User: Which surface does this 92-residue minibinder cover on its target, acyl-CoA-binding protein-like isoform X1 from Nicrophorus vespilloides?

Target: MTTLEARFDAACSLAKTFVIRPPDSQLLEIYSLYKQATIGDVDKSGKMNDPIAKAKWEAWNKKKGMSKEDAKKKYVSIIEEMAKAQK

Starting binder: SRRRRLRRLLRREVRRFVRRLKRLGRRYEDALINEFYVAAARLARENGVDIIDEDLAEVGRDARRNLIEAGYGPEEASIIAFRLGLSLTPLN

The two are predicted to dock like this:
Amino acid sequence: MTTLEARFDAACSLAKTFVIRPPDSQLLEIYSLYKQATIGDVDKSGKMNDPIAKAKWEAWNKKKGMSKEDAKKKYVSIIEEMAKAQK
Amino acid sequence: SRRRRLRRLLRREVRRFVRRLKRLGRRYEDALINEFYVAAARLARENGVDIIDEDLAEVGRDARRNLIEAGYGPEEASIIAFRLGLSLTPLN
């Protein structure tokens, strides 16, 4: 397991412990970076009936082209910064 | 099933959110969403069930329905319901 992979796994676990929810402005960013980091580019059409599903798809689609490595780095950075606010 | 139980409990928490938002007013919206998030996190943990994409969608739909029933306008209800459903993203 690489150092980045270990930090990414730790950040994912850390995010599940948040008792103060992240600001609305960052919820879609966190989601999109996670999907880009774990799956990569979105491969489904954006035809969604549900507004939340559509917003999540749109956020993920904006990350298209970002490498999994870069997405993991950005995810770790955001989660670690949010963790400071939990204290 | 545990998923069905979780969804039932989340619907109860949505109703509690709407009642309290109506009683206390929109200035309390952020705090009430946070309380909903904390309750949802606890319920998922206690029931051994992960939050999945459909749970967020169900919360949003249920919240919108309850908000309209409580007298919120359709656009206002849609905005609040979206925030409530999306609030579960960190558990997803």

Model: It covers the target's loop from Phe18 to Pro22, a helical stretch bearing Asp24, Leu27, Leu28 and Tyr31, and a patch from Asp50 to Lys56. All structures and outcomes here are computed rather than measured, with each substitution's effect inferred from a predicted interface.

User: Take the best design so far as the reference for each candidate. What does the binder make of Tyr37→Phe + Arg83→Val?

Model: The pair is predicted to be severely damaging. In the reference, Tyr37 on binder helix 2 hydrogen-bonds to the backbone of target Phe18, while Arg83 on helix 4 forms a salt bridge with target Asp24. Neither new side chain can make those bonds, but the candidate has no reliable placement, so the cause is uncertain.

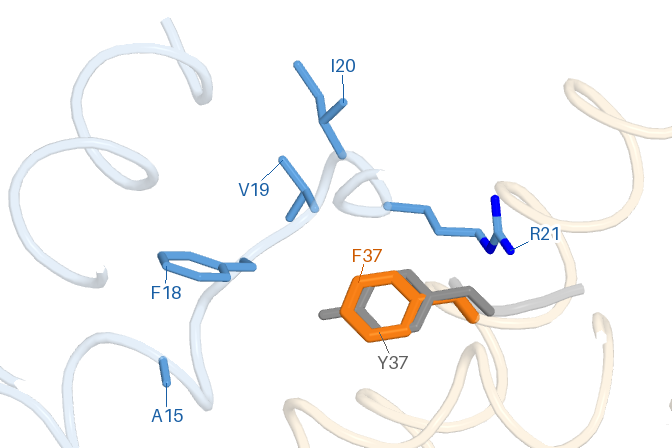
Tyr37→Phe beside target Phe18 and Arg21, with the old side chain gray, the new one orange and target residues blue. Here and below, any dashes link polar atoms that lie close in one sampled model; the discussion ignores those that don't recur across predictions.

User: What about Gly60→Ser + Leu86→Phe?

Model: This candidate is predicted to bind far more weakly. Binder Gly60, on helix 3, grazes target Ile52, and Leu86, on helix 4, rests against target Leu27 and Leu28. Larger side chains may crowd either spot, though no dependable structure emerges to show it.

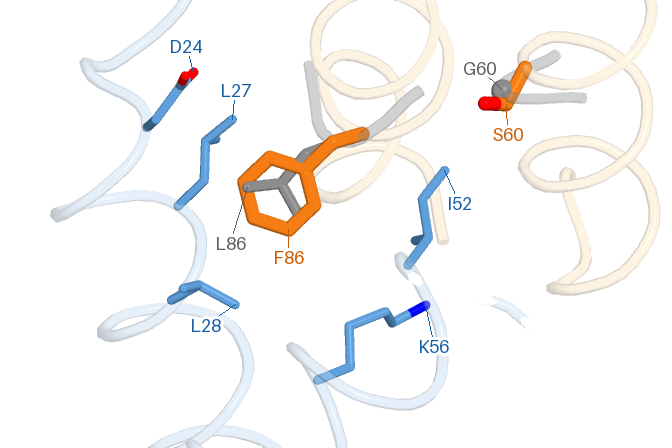
Gly60→Ser + Leu86→Phe near target Leu27, Leu28 and Ile52.

User: And Tyr37→Trp alone?

Model: It is predicted to be tolerated, leaving the reference unchanged. Tryptophan gives up the hydrogen bond to target Phe18 but lies along the loop from Phe18 to Arg21, so broader contact may offset the lost bond.

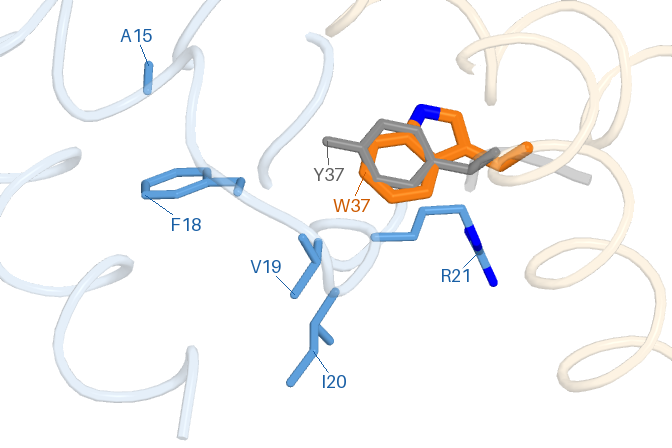
Tyr37→Trp beside target Phe18 through Arg21.

User: How does Tyr37→Glu + Arg83→Phe fare?

Model: Predicted binding is much weaker. The binder loses the ring that meets target Phe18 and Arg21, along with the charge that pairs with target Asp24. Either loss could matter, and the new contacts cannot be established.

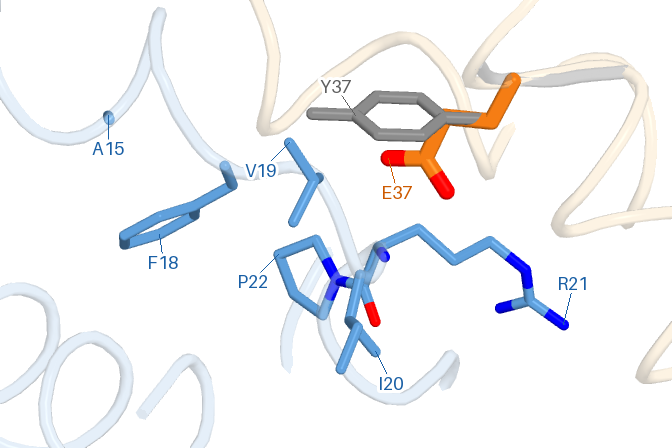
Tyr37→Glu overlaid on the reference's pose, near target Phe18 through Pro22.

User: What happens with Tyr37→Arg?

Model: It is predicted to bind far more tightly and becomes the reference. Arginine hydrogen-bonds to the backbone of target Val19 as well as Phe18, plausibly because its long side chain brings donors within reach of the loop's carbonyls. Binder Asn34 also gains a bond to the Val19 backbone, although binder Asn92 loses its bond to target Lys56.

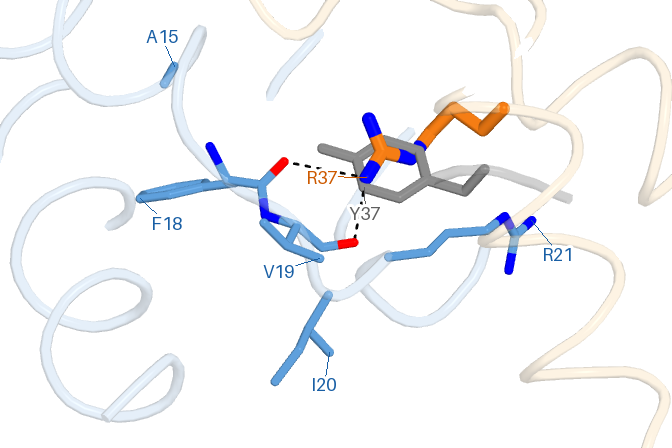
Tyr37→Arg with target Phe18, Val19 and Arg21.

User: What does Thr89→Phe do?

Model: The substitution is predicted to be highly damaging. Thr89, in the binder's terminal loop, nestles among target Leu27, Tyr31 and Lys56. A phenyl ring may be too large for that space, but the resulting complex is too uncertain to confirm this.

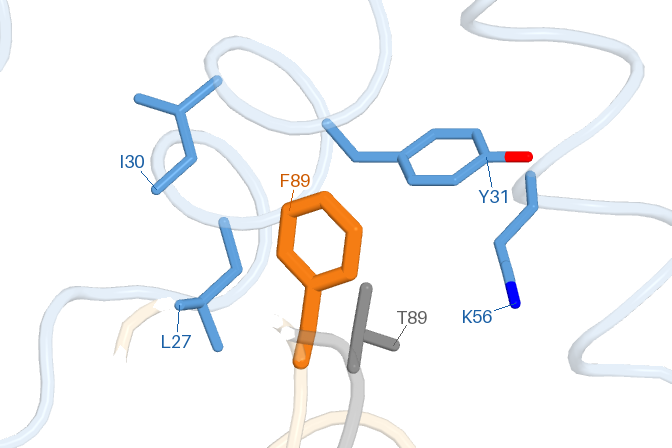
Thr89→Phe among target Leu27, Ile30, Tyr31 and Lys56.

User: And Arg37→Phe + Asp62→Thr?

Model: Together they are predicted to be advantageous, and both carry forward. Phenylalanine trades arginine's backbone bonds for contact along the target loop from Phe18 to Pro22, and binder Val38 now meets target Val19. Position 62, on binder helix 3, has no persistent target contact before or after. The ring's fit is a plausible explanation, but the two contributions are not separated.

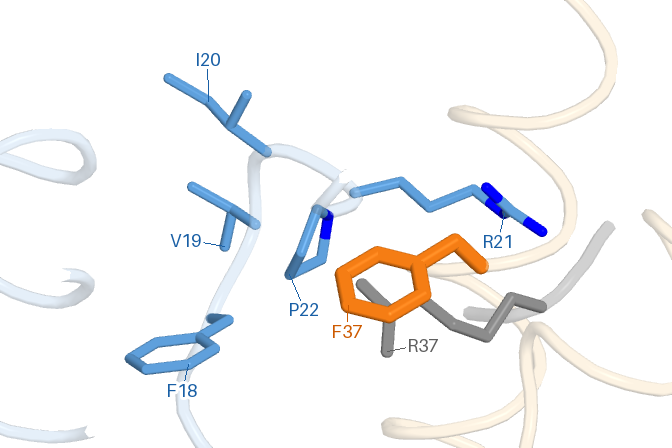
Arg37→Phe along target Phe18 through Pro22.

User: What comes of Phe37→Arg + Pro90→Ile?

Model: Weaker binding is predicted. Arginine replaces the ring's broad contact with a backbone bond to target Phe18, this time without one to Val19. In the binder's terminal loop, Ile90 keeps proline's contacts with target Ala15 and Ile30 but exchanges Leu27 for Phe18. Either change may be responsible.

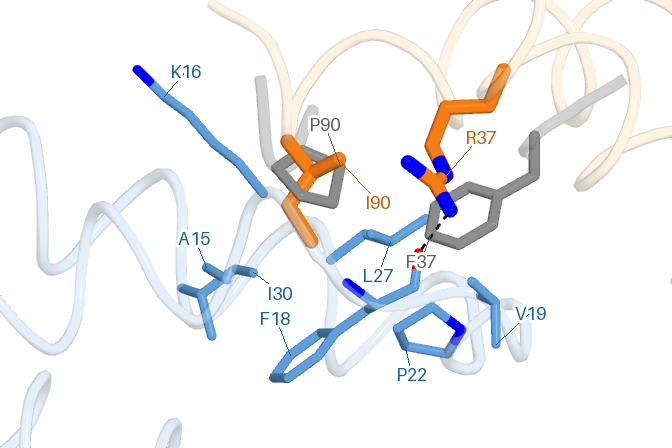
Phe37→Arg + Pro90→Ile near target Ala15, Phe18, Leu27 and Ile30.

User: How about Asn34→Thr + Val38→Asp?

Model: These helix 2 substitutions are predicted to be very damaging. Binder Asn34 hydrogen-bonds to the backbone of target Val19 and Arg21, which the shorter threonine only brushes. Aspartate loses valine's nonpolar contact with Val19. Binder Phe37 also loses much of its contact, suggesting that the hold on the whole loop loosens.

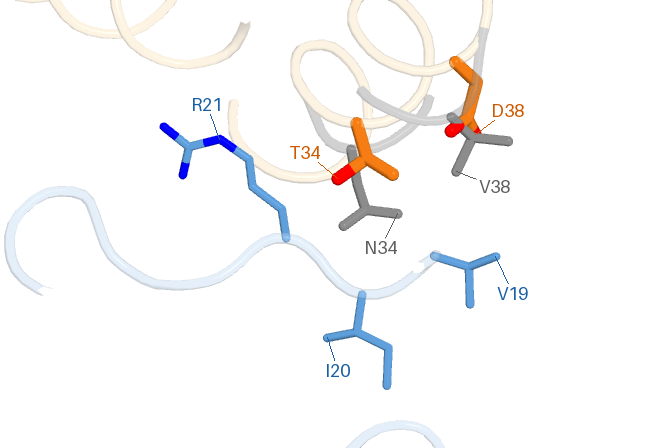
Asn34→Thr + Val38→Asp beside target Val19, Ile20 and Arg21.

User: What is the outcome of Leu56→Ile + Leu84→Ala?

Model: The candidate is predicted to bind more tightly and takes over as the reference. On binder helix 3, Ile56 keeps the contact with target Ile52 and drops that with target Lys56. Position 84, on helix 4, has no lasting target contact in either form. Elsewhere, binder Leu91 gains target Phe18 and Leu27 as binder Thr89 and Pro90 leave Leu27. The benefit may therefore be indirect, through a resettled terminal loop, and neither substitution can claim it alone.

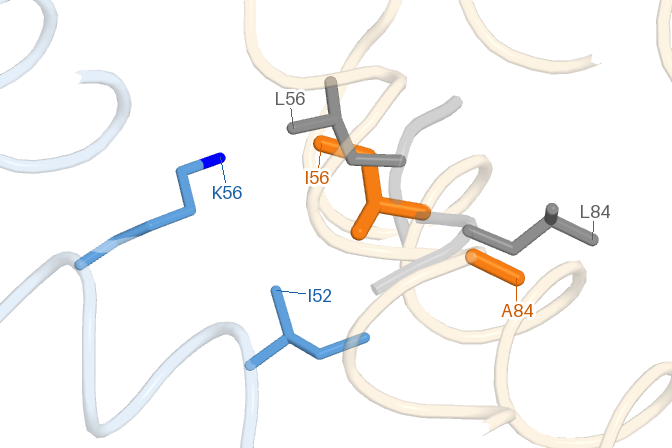
Leu56→Ile + Leu84→Ala with target Ile52 and Lys56.

User: And Phe37→Tyr + Gly85→Ala?

Model: That combination is predicted to be damaging. Tyrosine hydrogen-bonds to target Arg21 and the Phe18 backbone, but its ring now rests only on Arg21. Ala85, on binder helix 4, sits against target Ile52, which glycine hardly reaches. Lost loop coverage may outweigh these additions, or the new methyl may shift the fit.

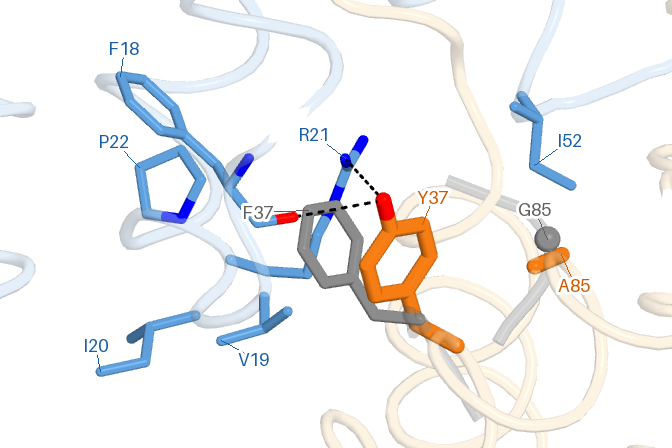
Phe37→Tyr + Gly85→Ala near target Phe18 through Pro22 and Ile52.

User: What follows from Phe37→Trp + Leu91→Thr?

Model: Binding is predicted to weaken. Tryptophan covers the same target residues as phenylalanine. Binder Thr91 retains target Ile30 and a backbone bond to Tyr75, but loses leucine's contacts with Phe18 and Leu27. That points toward lost hydrophobic contact at 91, without clearing the larger ring.

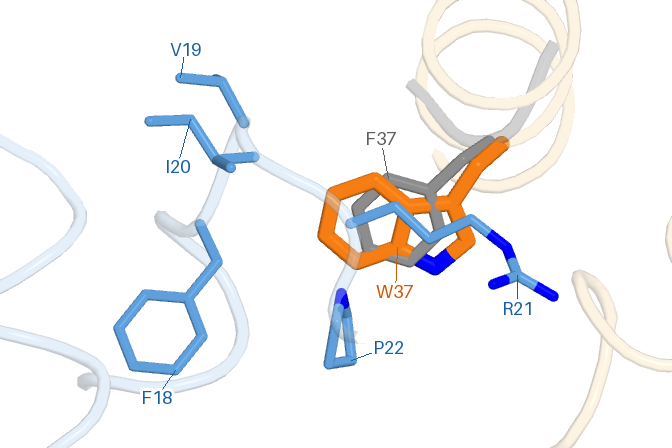
Phe37→Trp against target Phe18 through Pro22.

User: How does Arg45→Tyr + Leu86→Ser compare?

Model: It is predicted to bind more weakly than the reference. Binder Ser86 hydrogen-bonds to target Arg21 and Asp24 but gives up Leu27 and Leu28, and polar bonds may be poor compensation for uncovering those leucines. On binder helix 2, Tyr45 loses arginine's glancing contact with target Lys16, which could also contribute.

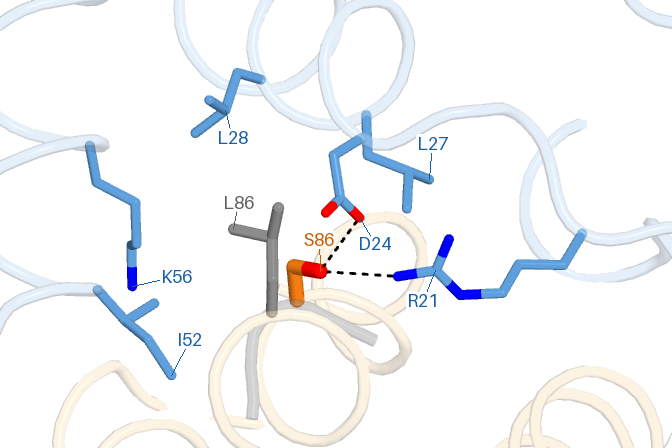
Leu86→Ser with target Arg21, Asp24, Leu27 and Leu28.

User: What about Phe82→Gln?

Model: This is predicted to be damaging. Phe82, on binder helix 4, spans target Pro51, Ile52 and Ala55, whereas glutamine reaches only Ile52. This nonpolar patch appears to suit a broad hydrophobic face better than a flexible amide.

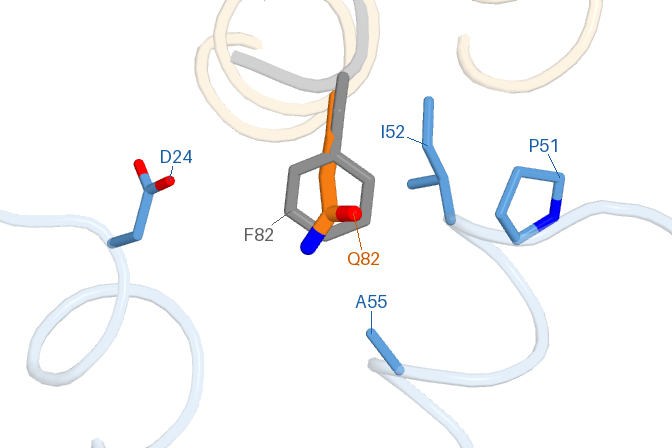
Phe82→Gln beside target Pro51, Ile52 and Ala55.

User: And Phe37→Ile?

Model: The prediction is weaker binding. Of the target loop that phenylalanine covers, isoleucine keeps only Arg21, and binder Asn34 and Val38 lose their hold on target Val19. Hydrophobicity alone seems insufficient here, since a short, branched side chain lacks the ring's reach.

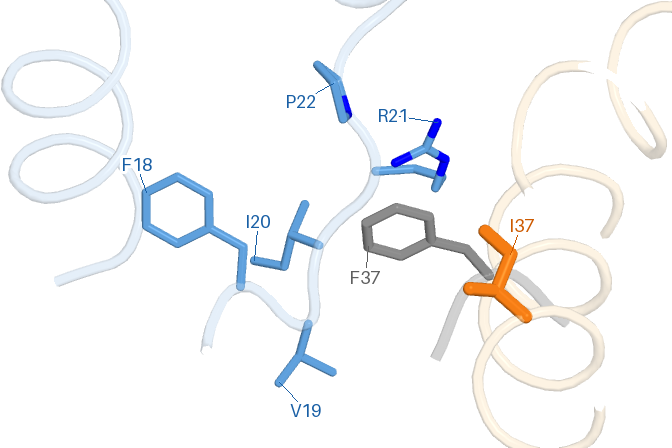
Phe37→Ile alongside target Phe18 through Pro22.

User: What is the effect of Ser87→Glu?

Model: It is predicted to be strongly damaging. Ser87, on binder helix 4, hydrogen-bonds to target Arg21. Glutamate forms a salt bridge there instead, yet binder Ile33 loses Arg21, and binder Asn34 and Phe37 lose target Ile20. The charge pair may come at the expense of helix 2's fit.

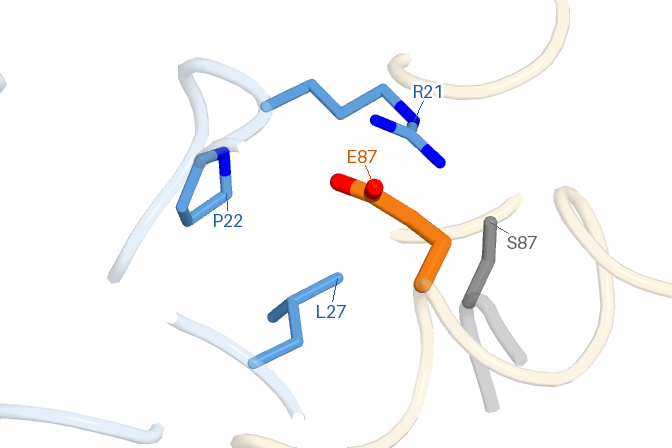
Ser87→Glu near target Arg21, Pro22 and Leu27.

User: How does Asn92→Asp turn out?

Model: Predicted binding is about the same, so asparagine stays. At the binder's end, aspartate still touches target Cys12 and Lys16, exchanging a bond to the Cys12 backbone for a salt bridge with Lys16 and a bond from its own backbone to target Tyr34. The trade appears even.

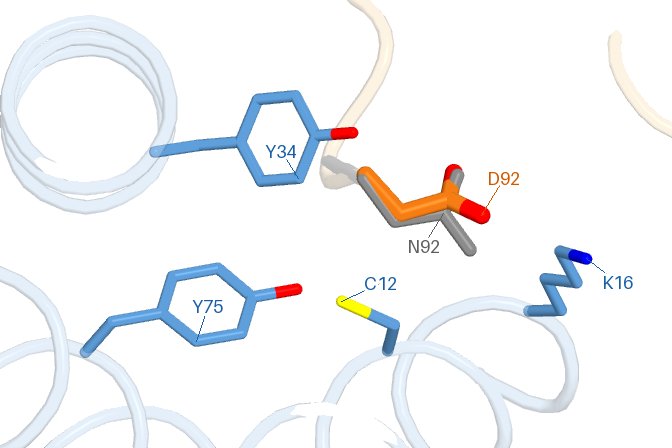
Asn92→Asp among target Cys12, Lys16, Tyr34 and Tyr75.

User: And Ser87→Gln?

Model: It is predicted to be tolerated, and the reference keeps serine. Glutamine still bonds to target Arg21 and adds bonds to Asp24 and the Pro22 backbone, while binder helix 2 sheds some loop contacts. Glutamate causes similar losses, so those alone do not explain the different outcomes; charge may matter.

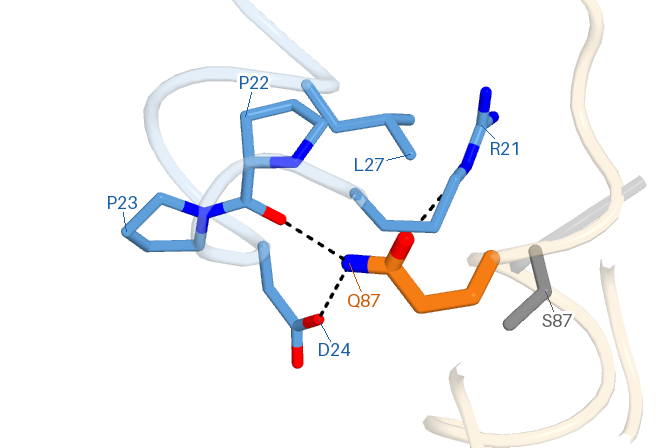
Ser87→Gln with target Arg21, Pro22 and Asp24.

User: What happens with Phe37→Gln + Phe82→Val?

Model: This candidate is predicted to bind much more weakly. Binder Gln37 bonds to the backbone of target Val19 and touches Arg21 but covers less of the loop, and binder Asn34 loses its bonds there. Val82 keeps target Pro51 and Ile52 but misses Ala55. Thinning both patches at once may explain the large effect.

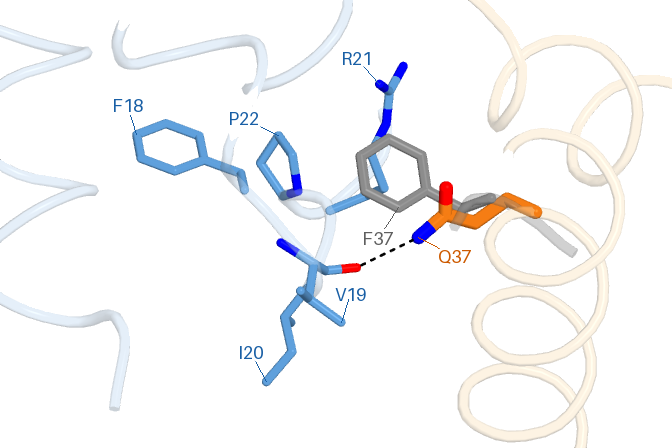
Phe37→Gln beside target Phe18 through Pro22.

User: Which design is best overall?

Model: It is the reference carrying Tyr37→Phe + Leu56→Ile + Asp62→Thr + Leu84→Ala relative to the start. Its interface is confidently modelled, and it is predicted to bind far more tightly than the starting binder.

Final binder: SRRRRLRRLLRREVRRFVRRLKRLGRRYEDALINEFFVAAARLARENGVDIIDEDIAEVGRTARRNLIEAGYGPEEASIIAFRAGLSLTPLN

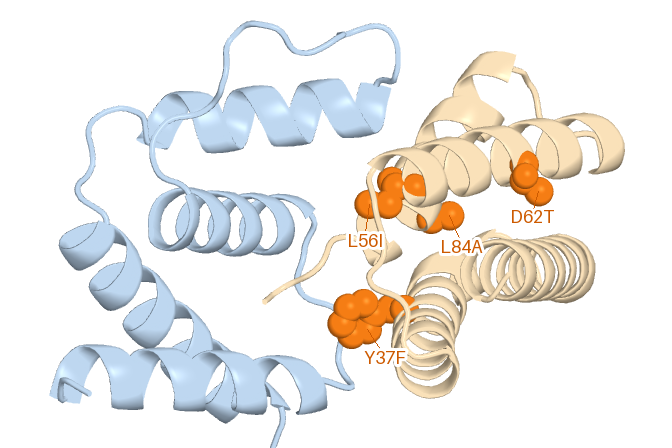
The whole final complex, with the target pale blue, the binder pale orange and side chains that differ from the start as orange spheres.

User: What does this target want from a binder?

Model: Along the target's Phe18 to Pro22 loop, the predictions favor broad contact from phenylalanine at binder position 37, flanked by Asn34 bonding to the backbone and nonpolar Val38. Arginine at 37 offers another route, through backbone bonds, and is much preferred to tyrosine.

Elsewhere they favor hydrophobic binder side chains on nonpolar target surface: Phe82 on Pro51, Ile52 and Ala55, Ile56 on Ile52, Leu86 on Leu27 and Leu28, and Leu91 on Phe18, Leu27 and Ile30. Binder position 87 suits a neutral hydrogen-bonding residue, 89 suits compact threonine, and 92 accepts asparagine or aspartate.

The predictions argue against isoleucine at 37, glutamine at 82, glutamate at 87 and phenylalanine at 89. Preferences at 34, 38, 56, 86 and 91, and for keeping binder Arg83, are less certain because they rest on paired substitutions. In general, an added hydrogen bond or salt bridge is no assurance of tighter predicted binding when it costs close contact nearby.